The target was a bacterial BolA-like protein.

Target sequence: MQASDIKQLIEAGLINCTAFVEGEDGVHFTATVITPEFAGKNRIQKQQMVYATLGNLIHDGTIHALSLRTLTPEEWQN

Starting antibody Fv, numbered sequentially along each chain: VH: QVQLVQSGAEVKKPGASVKVSCKASGYTSTNLFMNWMRQAPGQGLEWMGWINLLAGVTKYADKFQGRVTFTLDTSISTAYMELSRLRSDDTAVYYCARTLSNSSAFGYWGQGTLVTVSS VL: DVVMTQSPLSLPVTLGQPASISCRSSQSLVNIKGETDLHWYLQKPGQSPQLLIYKLSNRASGVPDRFSGSGSGTDFTLKISRVEAEDVGVYYCMQGLQWPLTFGQGTKLEIK

Structure prediction before any mutation:
């Protein structure tokens, strides 16, 4: 699993989304995810929105861990 | 060069289903998604949704939600679009398409599949 | 849904003359990276659509430089500096910013 694959999945699954994904070992990843869709959402809701873009990749073990920062565009600029 | 080759034209009765195939070949720097569009005779283009080619995650336009299913057979590099409960206004040319690698622009289109729904 | 509105819907043009097609979106198409997710396609008679311009002003591979795109976040223009016979067909703008992806109604370019 490449970080670039995860980036594409996240960005296509959320409105006006930019994602920065790192994970050189191919199984443990960190992602900063920026989308206006996060406005008004709590931390759990935002995490669930990102996980939905990935299908079963976390549950089937392809992705062992995914650490998230979930930001609105306004939060990212500040 | 990416090539997208679709299955042949279909004639169906109202209430039936149709399954259109789209076979991909060639190396590509496109993203991981197959998109589906349709075009009724003499009309414009309408986006139906996409399927992610790695994880199989789908997104359907609301108009088609509940009637359309996208699937994959990765062993033969083929994506499928199935539309159920057909009615006469589903008569259209159906296209598969893929985007450029860092854009939402459709750089690669299948040749189109005419589906005719008539009684 | 983002509504895309094209004008004119029919465009008869004399060979060798310029042509201009307008497209307007119901909301801004500028993404977080500052790019404008507005794309143009040509569908020649009997063919699949083909990409002309992506991200406002970038010509796709093989597209002649007589085609150019410009605009703001909601108002866009496709220009053809000198219309040739091979330019006949229906032109579509499309927004790629958010789902559902939406197209303009199309502009049919004909040689008069």
């Amino acid at each position: 699993m490449q970080a670039s694959d995860i980036k594409q999945l996240i960005e296509a699954g959320l409105i006006n989304c930019t994602a920065f994904v790192e994970g050189e070992d191919g199984v443990h990843f960190t992602a900063t995810v920026i989308t206006p869709e996060f406005a008004g959402k709590n931390r759990i809701q935002k995490q669930q929105m990102v996980y939905a873009t990935l299908g079963n990749l976390i549950h089937d073990g392809t992705i062992h861990a995914l650490s998230l920062r979930t930001l609105t565009p306004e939060e990212w600029q500040n | 060069q990416v090539q997208l080759v679709q299955s042949g034209a279909e004639v169906k009765k109202p209430g039936a289903s149709v399954k259109v195939s789209c076979k991909a070949s060639g190396y590509t720097s496109t993203n991981l998604f197959m998109n589906w569009m349709r075009q009724a005779p003499g009309q414009g283009l309408e986006w139906m949704g996409w399927i992610n080619l790695l994880a199989g995650v789908t997104k359907y336009a609301d108009k088609f939600q509940g009637r359309v299913t996208f699937t994959l057979d990765t062993s033969i590099s083929t994506a499928y679009m199935e539309l159920s409960r057909l009615r006469s206004d589903d008569t259209a040319v159906y296209y598969c398409a893929r985007t450029l690698s860092n854009s939402s622009a459709f750089g690669y289109w299948g040749q189109g599949t005419l589906v005719t729904v008539s009684s | 849904d983002v509504v895309m509105t094209q004008s004119p819907l029919s465009l008869p043009v004399t060979l060798g003359q310029p042509a201009s097609i307008s497209c307007r979106s119901s909301q801004s198409l500028v993404n977080i990276k500052g790019e404008t997710d507005l794309h143009w396609y040509l569908q020649k008679p009997g063919q699949s659509p083909q990409l002309l311009i992506y991200k406002l002003s970038n010509r796709a591979s093989g597209v002649p430089d007589r085609f150019s795109g410009s605009g703001s976040g909601t108002d866009f223009t496709l220009k053809i500096s000198r219309v040739e016979a091979e330019d006949v067909g229906v032109y579509y703008c499309m927004q790629g910013l958010q789902w559902p992806l939406t197209f303009g109604q199309g502009t049919k370019l004909e040689i008069k």

All structures and binding effects described here are computed predictions, not measurements.

The first variant carried VH V57→D in CDR-H2, where valine lightly touched target A52, T53, L54 and G55. With aspartate in the sequence, predicted affinity was lower, and the starting design remained the parent. No reliable pose was obtained, but a charge may have been costly beside this uncharged stretch.

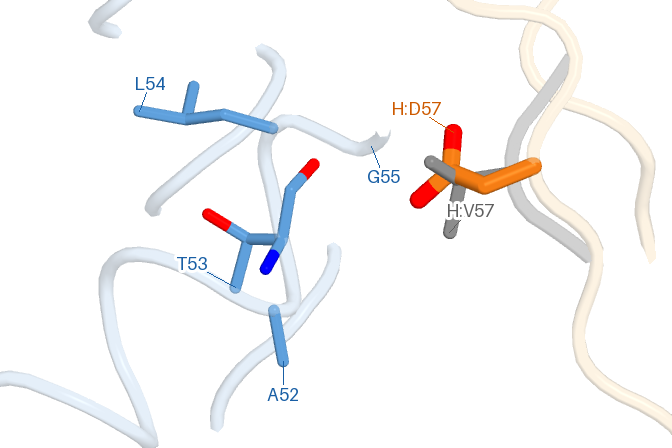
VH V57→D laid onto the parent's pose, with the old side chain gray, the new one orange and target A52 to G55 blue. In every panel, a dashed line is a polar contact in that particular model; the text goes by what most predictions agree on, which may be fewer bonds.

VH V57→W replaced the same valine, at the edge of target A52 to G55, with a large aromatic residue. The substitution was predicted to be detrimental to binding and was dropped. The variant could not be placed with confidence, though the result suggested that added bulk did not suit the site.

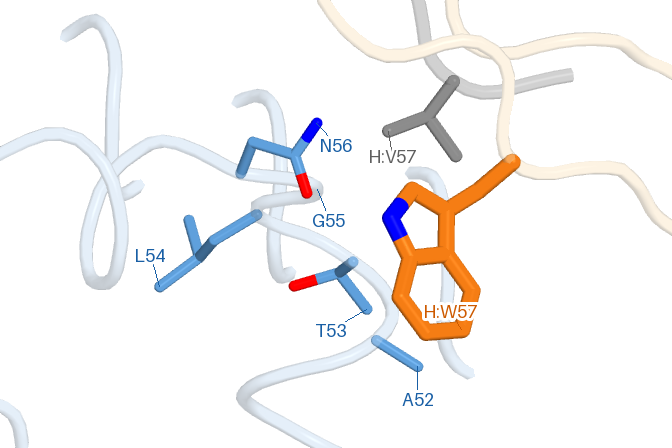
VH V57→W beside target residues A52 to N56.

In CDR-L3, VL W99→Y replaced a tryptophan that lay against target A12 and hydrogen-bonded to its backbone. The resulting binder was predicted to grip about as firmly as the parent, which was kept. Its pose was uncertain, leaving open how tyrosine compensated for tryptophan.

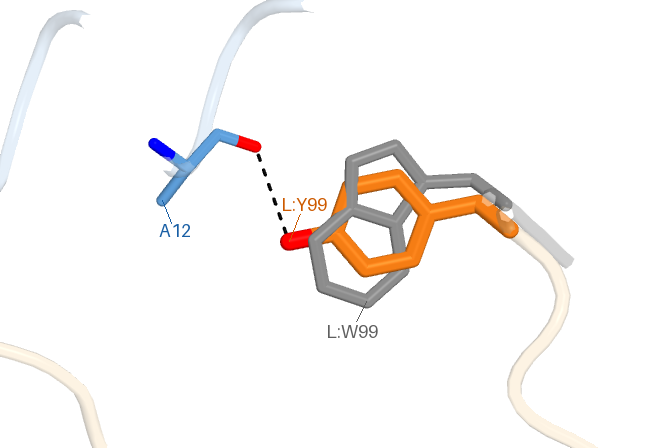
VL W99→Y near target A12.

VH N31→V, at a CDR-H1 residue grazing target Q8, was combined with VH V57→T, beside target A52 to G55. With both present, computed affinity fell, and neither was retained. No dependable pose emerged. Threonine resembles valine in shape but carries a hydroxyl, a possible liability here, although the two effects could not be separated.

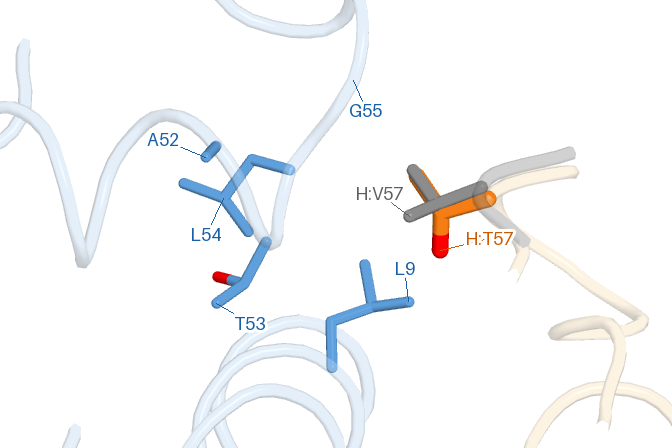
VH V57→T laid onto the parent's pose, with target L9 and A52 to G55.

The next variant paired VH N31→G with VL I32→W in CDR-L1. The asparagine grazed target Q8, while the isoleucine contacted target N16, I34 and P73 and hydrogen-bonded to N16 through its backbone. The pair was predicted to be roughly neutral and was not adopted. Glycine stayed near Q8, and VH L32 gained contact with target L9. Tryptophan kept the isoleucine's interactions, reached target T18 and W76, and added a hydrogen bond to the N16 backbone, but these extra contacts brought no evident advantage.

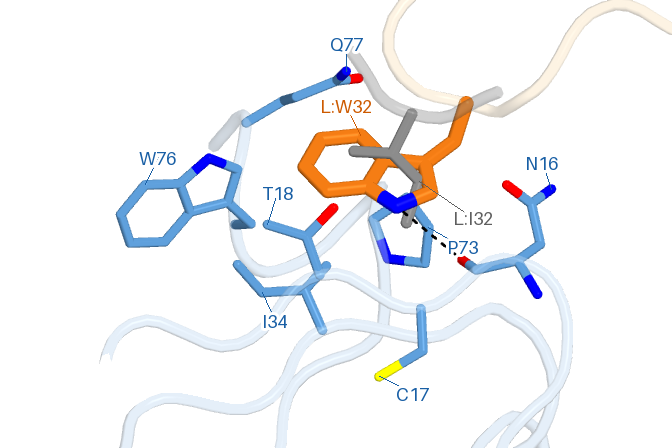
VL I32→W among target N16, T18, I34, P73 and W76.

VH N52→I and VH A55→K altered CDR-H2 residues resting on target L9 and L57, respectively. They yielded a binder expected to hold the target less firmly, so the parent stood. No trustworthy pose was available. A long, charged lysine may have suited this leucine-rich patch poorly, but the loss of asparagine could equally have been responsible.

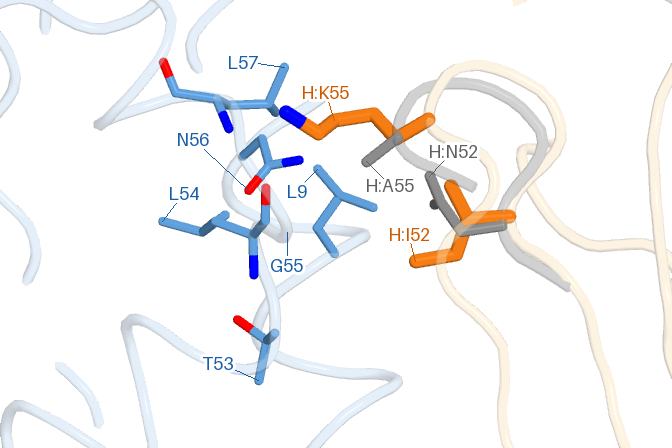
VH N52→I and A55→K laid onto the parent's pose, near target L9 and T53 to L57.

VH N31→E, at the asparagine near target Q8, was combined with VH V57→T, at the valine bordering target A52 to G55. Once both were in place, predicted affinity was lower, and the parent was kept. The pose was unreliable. Threonine had now accompanied a loss with two different partners, making it the likelier cause, though it was not tested alone.

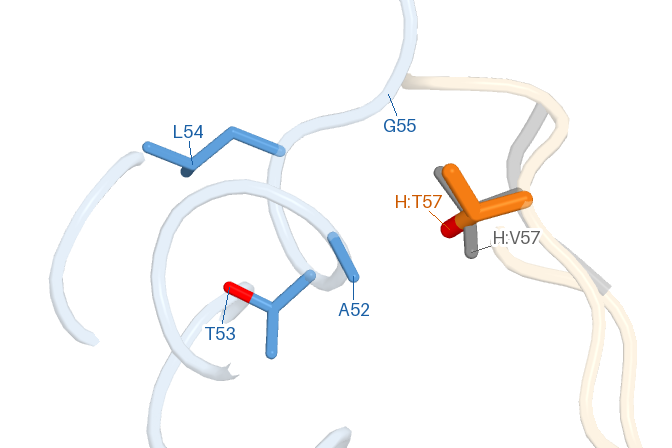
VH V57→T beside target A52 to G55.

VH V57→L lengthened that same side chain next to target A52 to G55. It was computed to be detrimental, and valine was kept. The pose was unresolved. Since leucine preserved hydrophobicity, the site plausibly favored valine's compact shape as well as its nonpolar character.

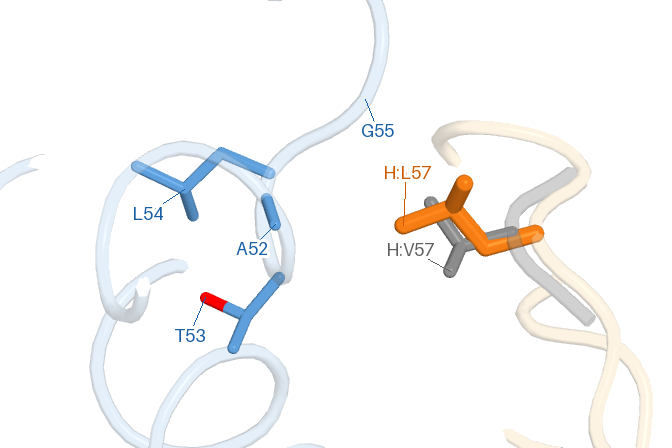
VH V57→L beside target A52 to G55.

VH S104→Y replaced a CDR-H3 serine with no stable target contact, while VL L97→V shortened a CDR-L3 residue lying against target N16. Together they yielded a binder predicted to grip more firmly, which became the parent. Tyrosine rested on target I15 and hydrogen-bonded to the backbone of target A12, whereas valine only brushed I15 and N16. Packing was lost between VH N52 and target L9, VL Q98 and I15, and VL W99 and A12. The tyrosine's new interactions may have outweighed these losses, but neither substitution was isolated.

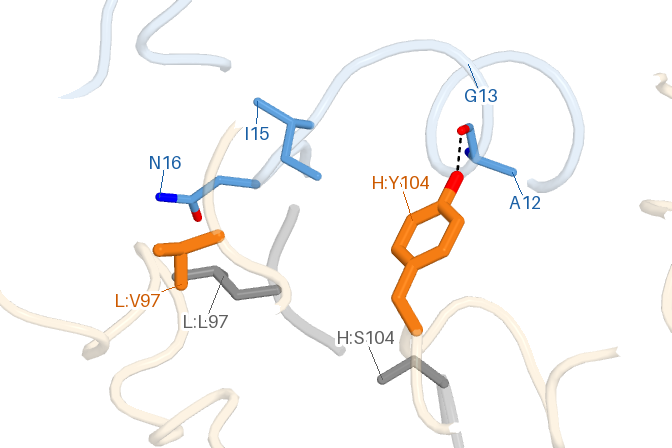
VH S104→Y and VL L97→V with target A12, G13, I15 and N16.

VH V57→T, beside target A52 to G55, was next paired with VL W99→L. In the new parent, this tryptophan lay against target I15 and hydrogen-bonded to target E37. With both substitutions, modeled affinity dropped, and neither was kept. No reliable pose was found. Leucine's side chain cannot form that hydrogen bond, but the threonine may also have accounted for the loss.

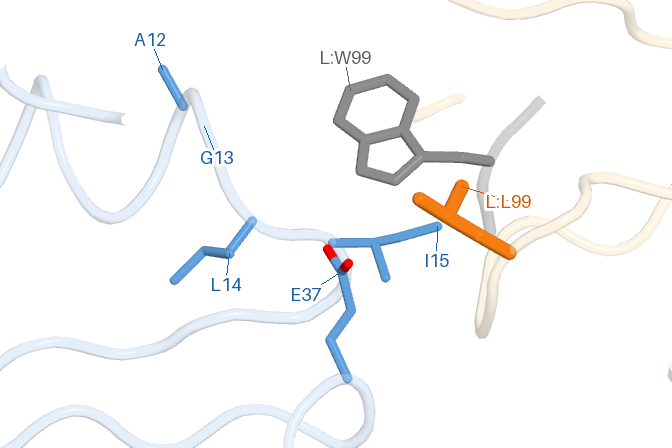
VL W99→L near target A12 to I15 and E37.

VH N102→S shortened a CDR-H3 residue that skimmed target Q8, E11 and A12. It was predicted to be about neutral and was not carried forward. Serine retained only a light contact with E11, suggesting that the asparagine's marginal contacts contributed little.

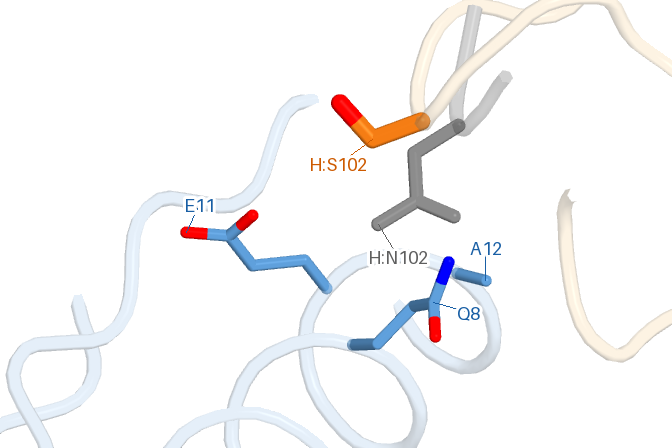
VH N102→S near target Q8, E11 and A12.

VH L32→S replaced a CDR-H1 leucine seated on target Q8 and L9, and VL W99→L again removed the tryptophan engaging target I15 and E37. This binder was predicted to grip far less firmly than the parent and was discarded. Its pose could not be established. Removing large side chains from two separate patches probably cost substantial packing, though the share of each was unknown.

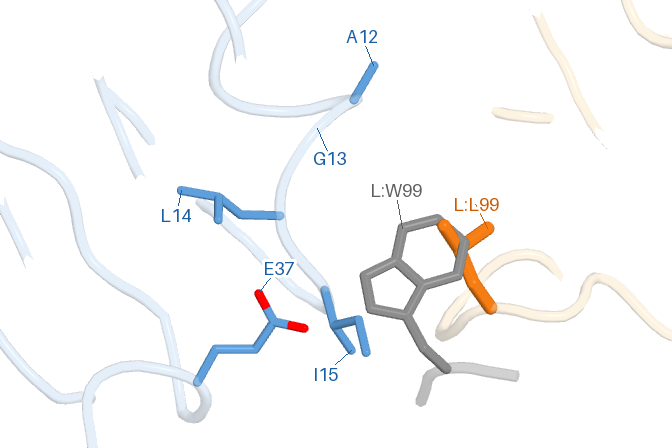
VL W99→L beside target A12 to I15 and E37.

VH N31→T, at the residue grazing target Q8, came with VL K33→N, at a CDR-L1 lysine resting on target T18. With both in the sequence, predicted affinity was essentially unchanged, and the parent stood. Threonine still grazed Q8, and the new asparagine hydrogen-bonded to T18, perhaps an even exchange for the lysine's packing.

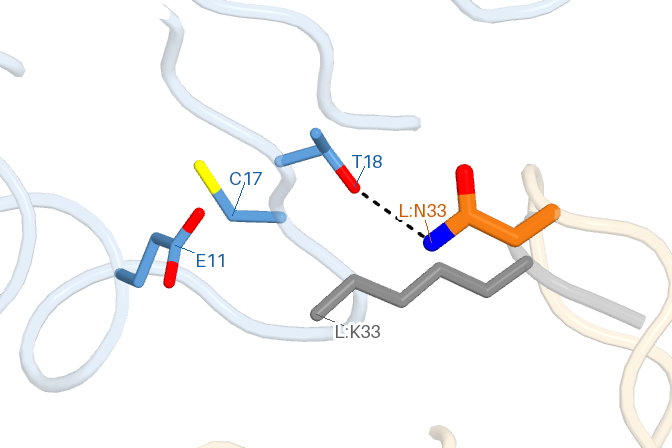
VL K33→N with target E11, C17 and T18.

VH F33→L changed a CDR-H1 residue lying on target A12, and VH N102→H changed the asparagine skimming target Q8, E11 and A12. The pair was predicted to benefit binding, and both entered the parent. Leucine kept the contact with A12, while histidine made no persistent contact. The contacts did not explain the gain or show which substitution produced it.

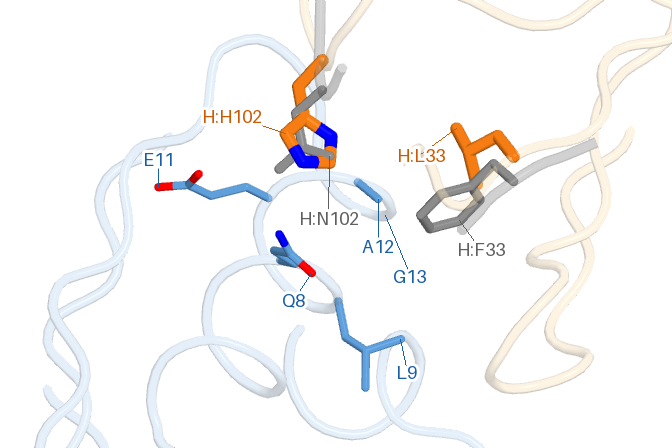
VH F33→L and N102→H with target Q8, L9 and E11 to G13.

In CDR-L3, VL L101→F enlarged a residue that just reached target I15. The binder was expected to hold about as firmly as the parent, so leucine stayed. Phenylalanine packed more fully against I15, but may have added little because VH Y104 and VL W99 already engaged that side chain.

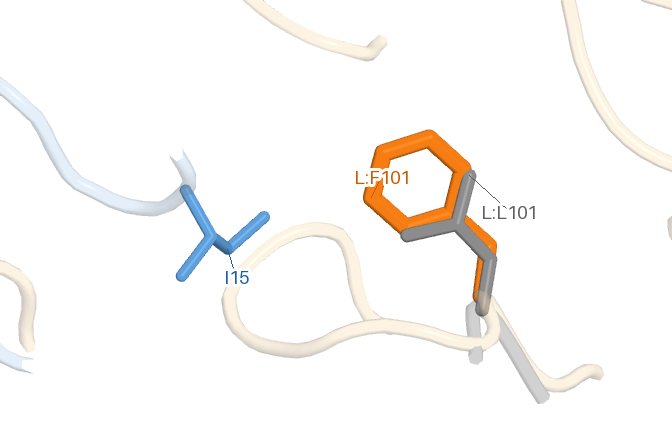
VL L101→F beside target I15.

VL W99→Y was tested again, now in a parent whose tryptophan lay on target I15 and hydrogen-bonded to target E37. With tyrosine in place, predicted affinity was higher, and the variant became the parent. Tyrosine packed against both I15 and E37, without the hydrogen bond. The same substitution had been neutral in the starting design, where VL W99 contacted target A12, so the intervening substitutions may have created a setting better suited to the smaller ring.

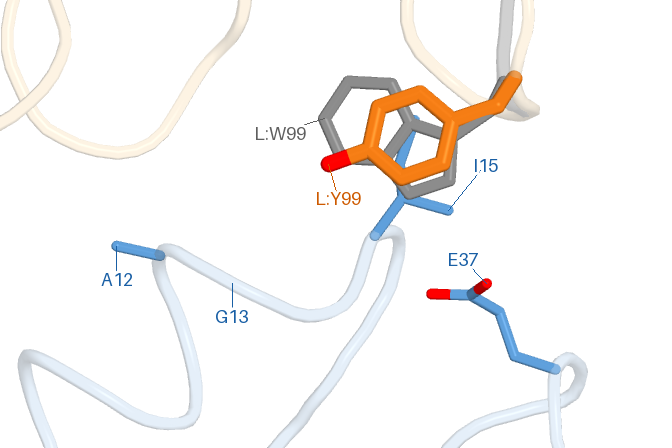
VL W99→Y with target A12, G13, I15 and E37.

VH A55→V enlarged a CDR-H2 alanine that, in this parent, only brushed target L9 and T53. It was predicted to be beneficial and was retained. Valine settled against target L9, L54 and L57, and nearby VH V57 came to rest on target A52. A small, branched, nonpolar side chain probably filled this cluster of leucines better than alanine had.

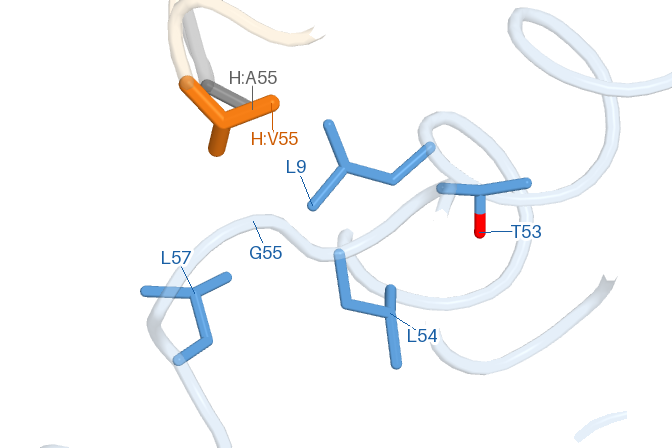
VH A55→V among target L9, T53, L54, G55 and L57.

The best design carried VH F33→L, A55→V, N102→H and S104→Y, with VL L97→V and W99→Y. It was predicted to bind far better than the starting design, and its interface was modeled with confidence.

Final sequence: VH: QVQLVQSGAEVKKPGASVKVSCKASGYTSTNLLMNWMRQAPGQGLEWMGWINLLVGVTKYADKFQGRVTFTLDTSISTAYMELSRLRSDDTAVYYCARTLSHSYAFGYWGQGTLVTVSS VL: DVVMTQSPLSLPVTLGQPASISCRSSQSLVNIKGETDLHWYLQKPGQSPQLLIYKLSNRASGVPDRFSGSGSGTDFTLKISRVEAEDVGVYYCMQGVQYPLTFGQGTKLEIK

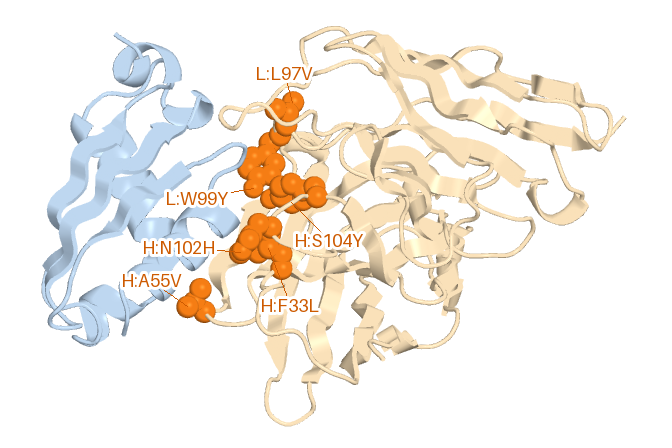
The final complex, with the target pale blue, the binder pale orange and side chains that differ from the start as orange spheres.

Overall, the predictions favored largely nonpolar packing along the target helix spanning Q8 to G13, supplied by VH L32, L33, W50 and L54. Next to it they favored compact valines, with VH V55 against target L9, L54 and L57 and VH V57 against target A52. Tyrosines at VH 104 and VL 99 covered target I15, the latter also meeting target E37. VL V97 and I32 engaged target N16, with I32 adding a backbone hydrogen bond and reaching target C17, T18, I34 and P73.

The predictions disfavored aspartate or larger side chains at VH 57, and every variant with threonine there. They also disfavored VH I52 together with K55 and, most strongly, VH S32 together with VL L99. Larger aromatic residues at VL 32 and VL 101 added contacts without a predicted gain in the variants that carried them.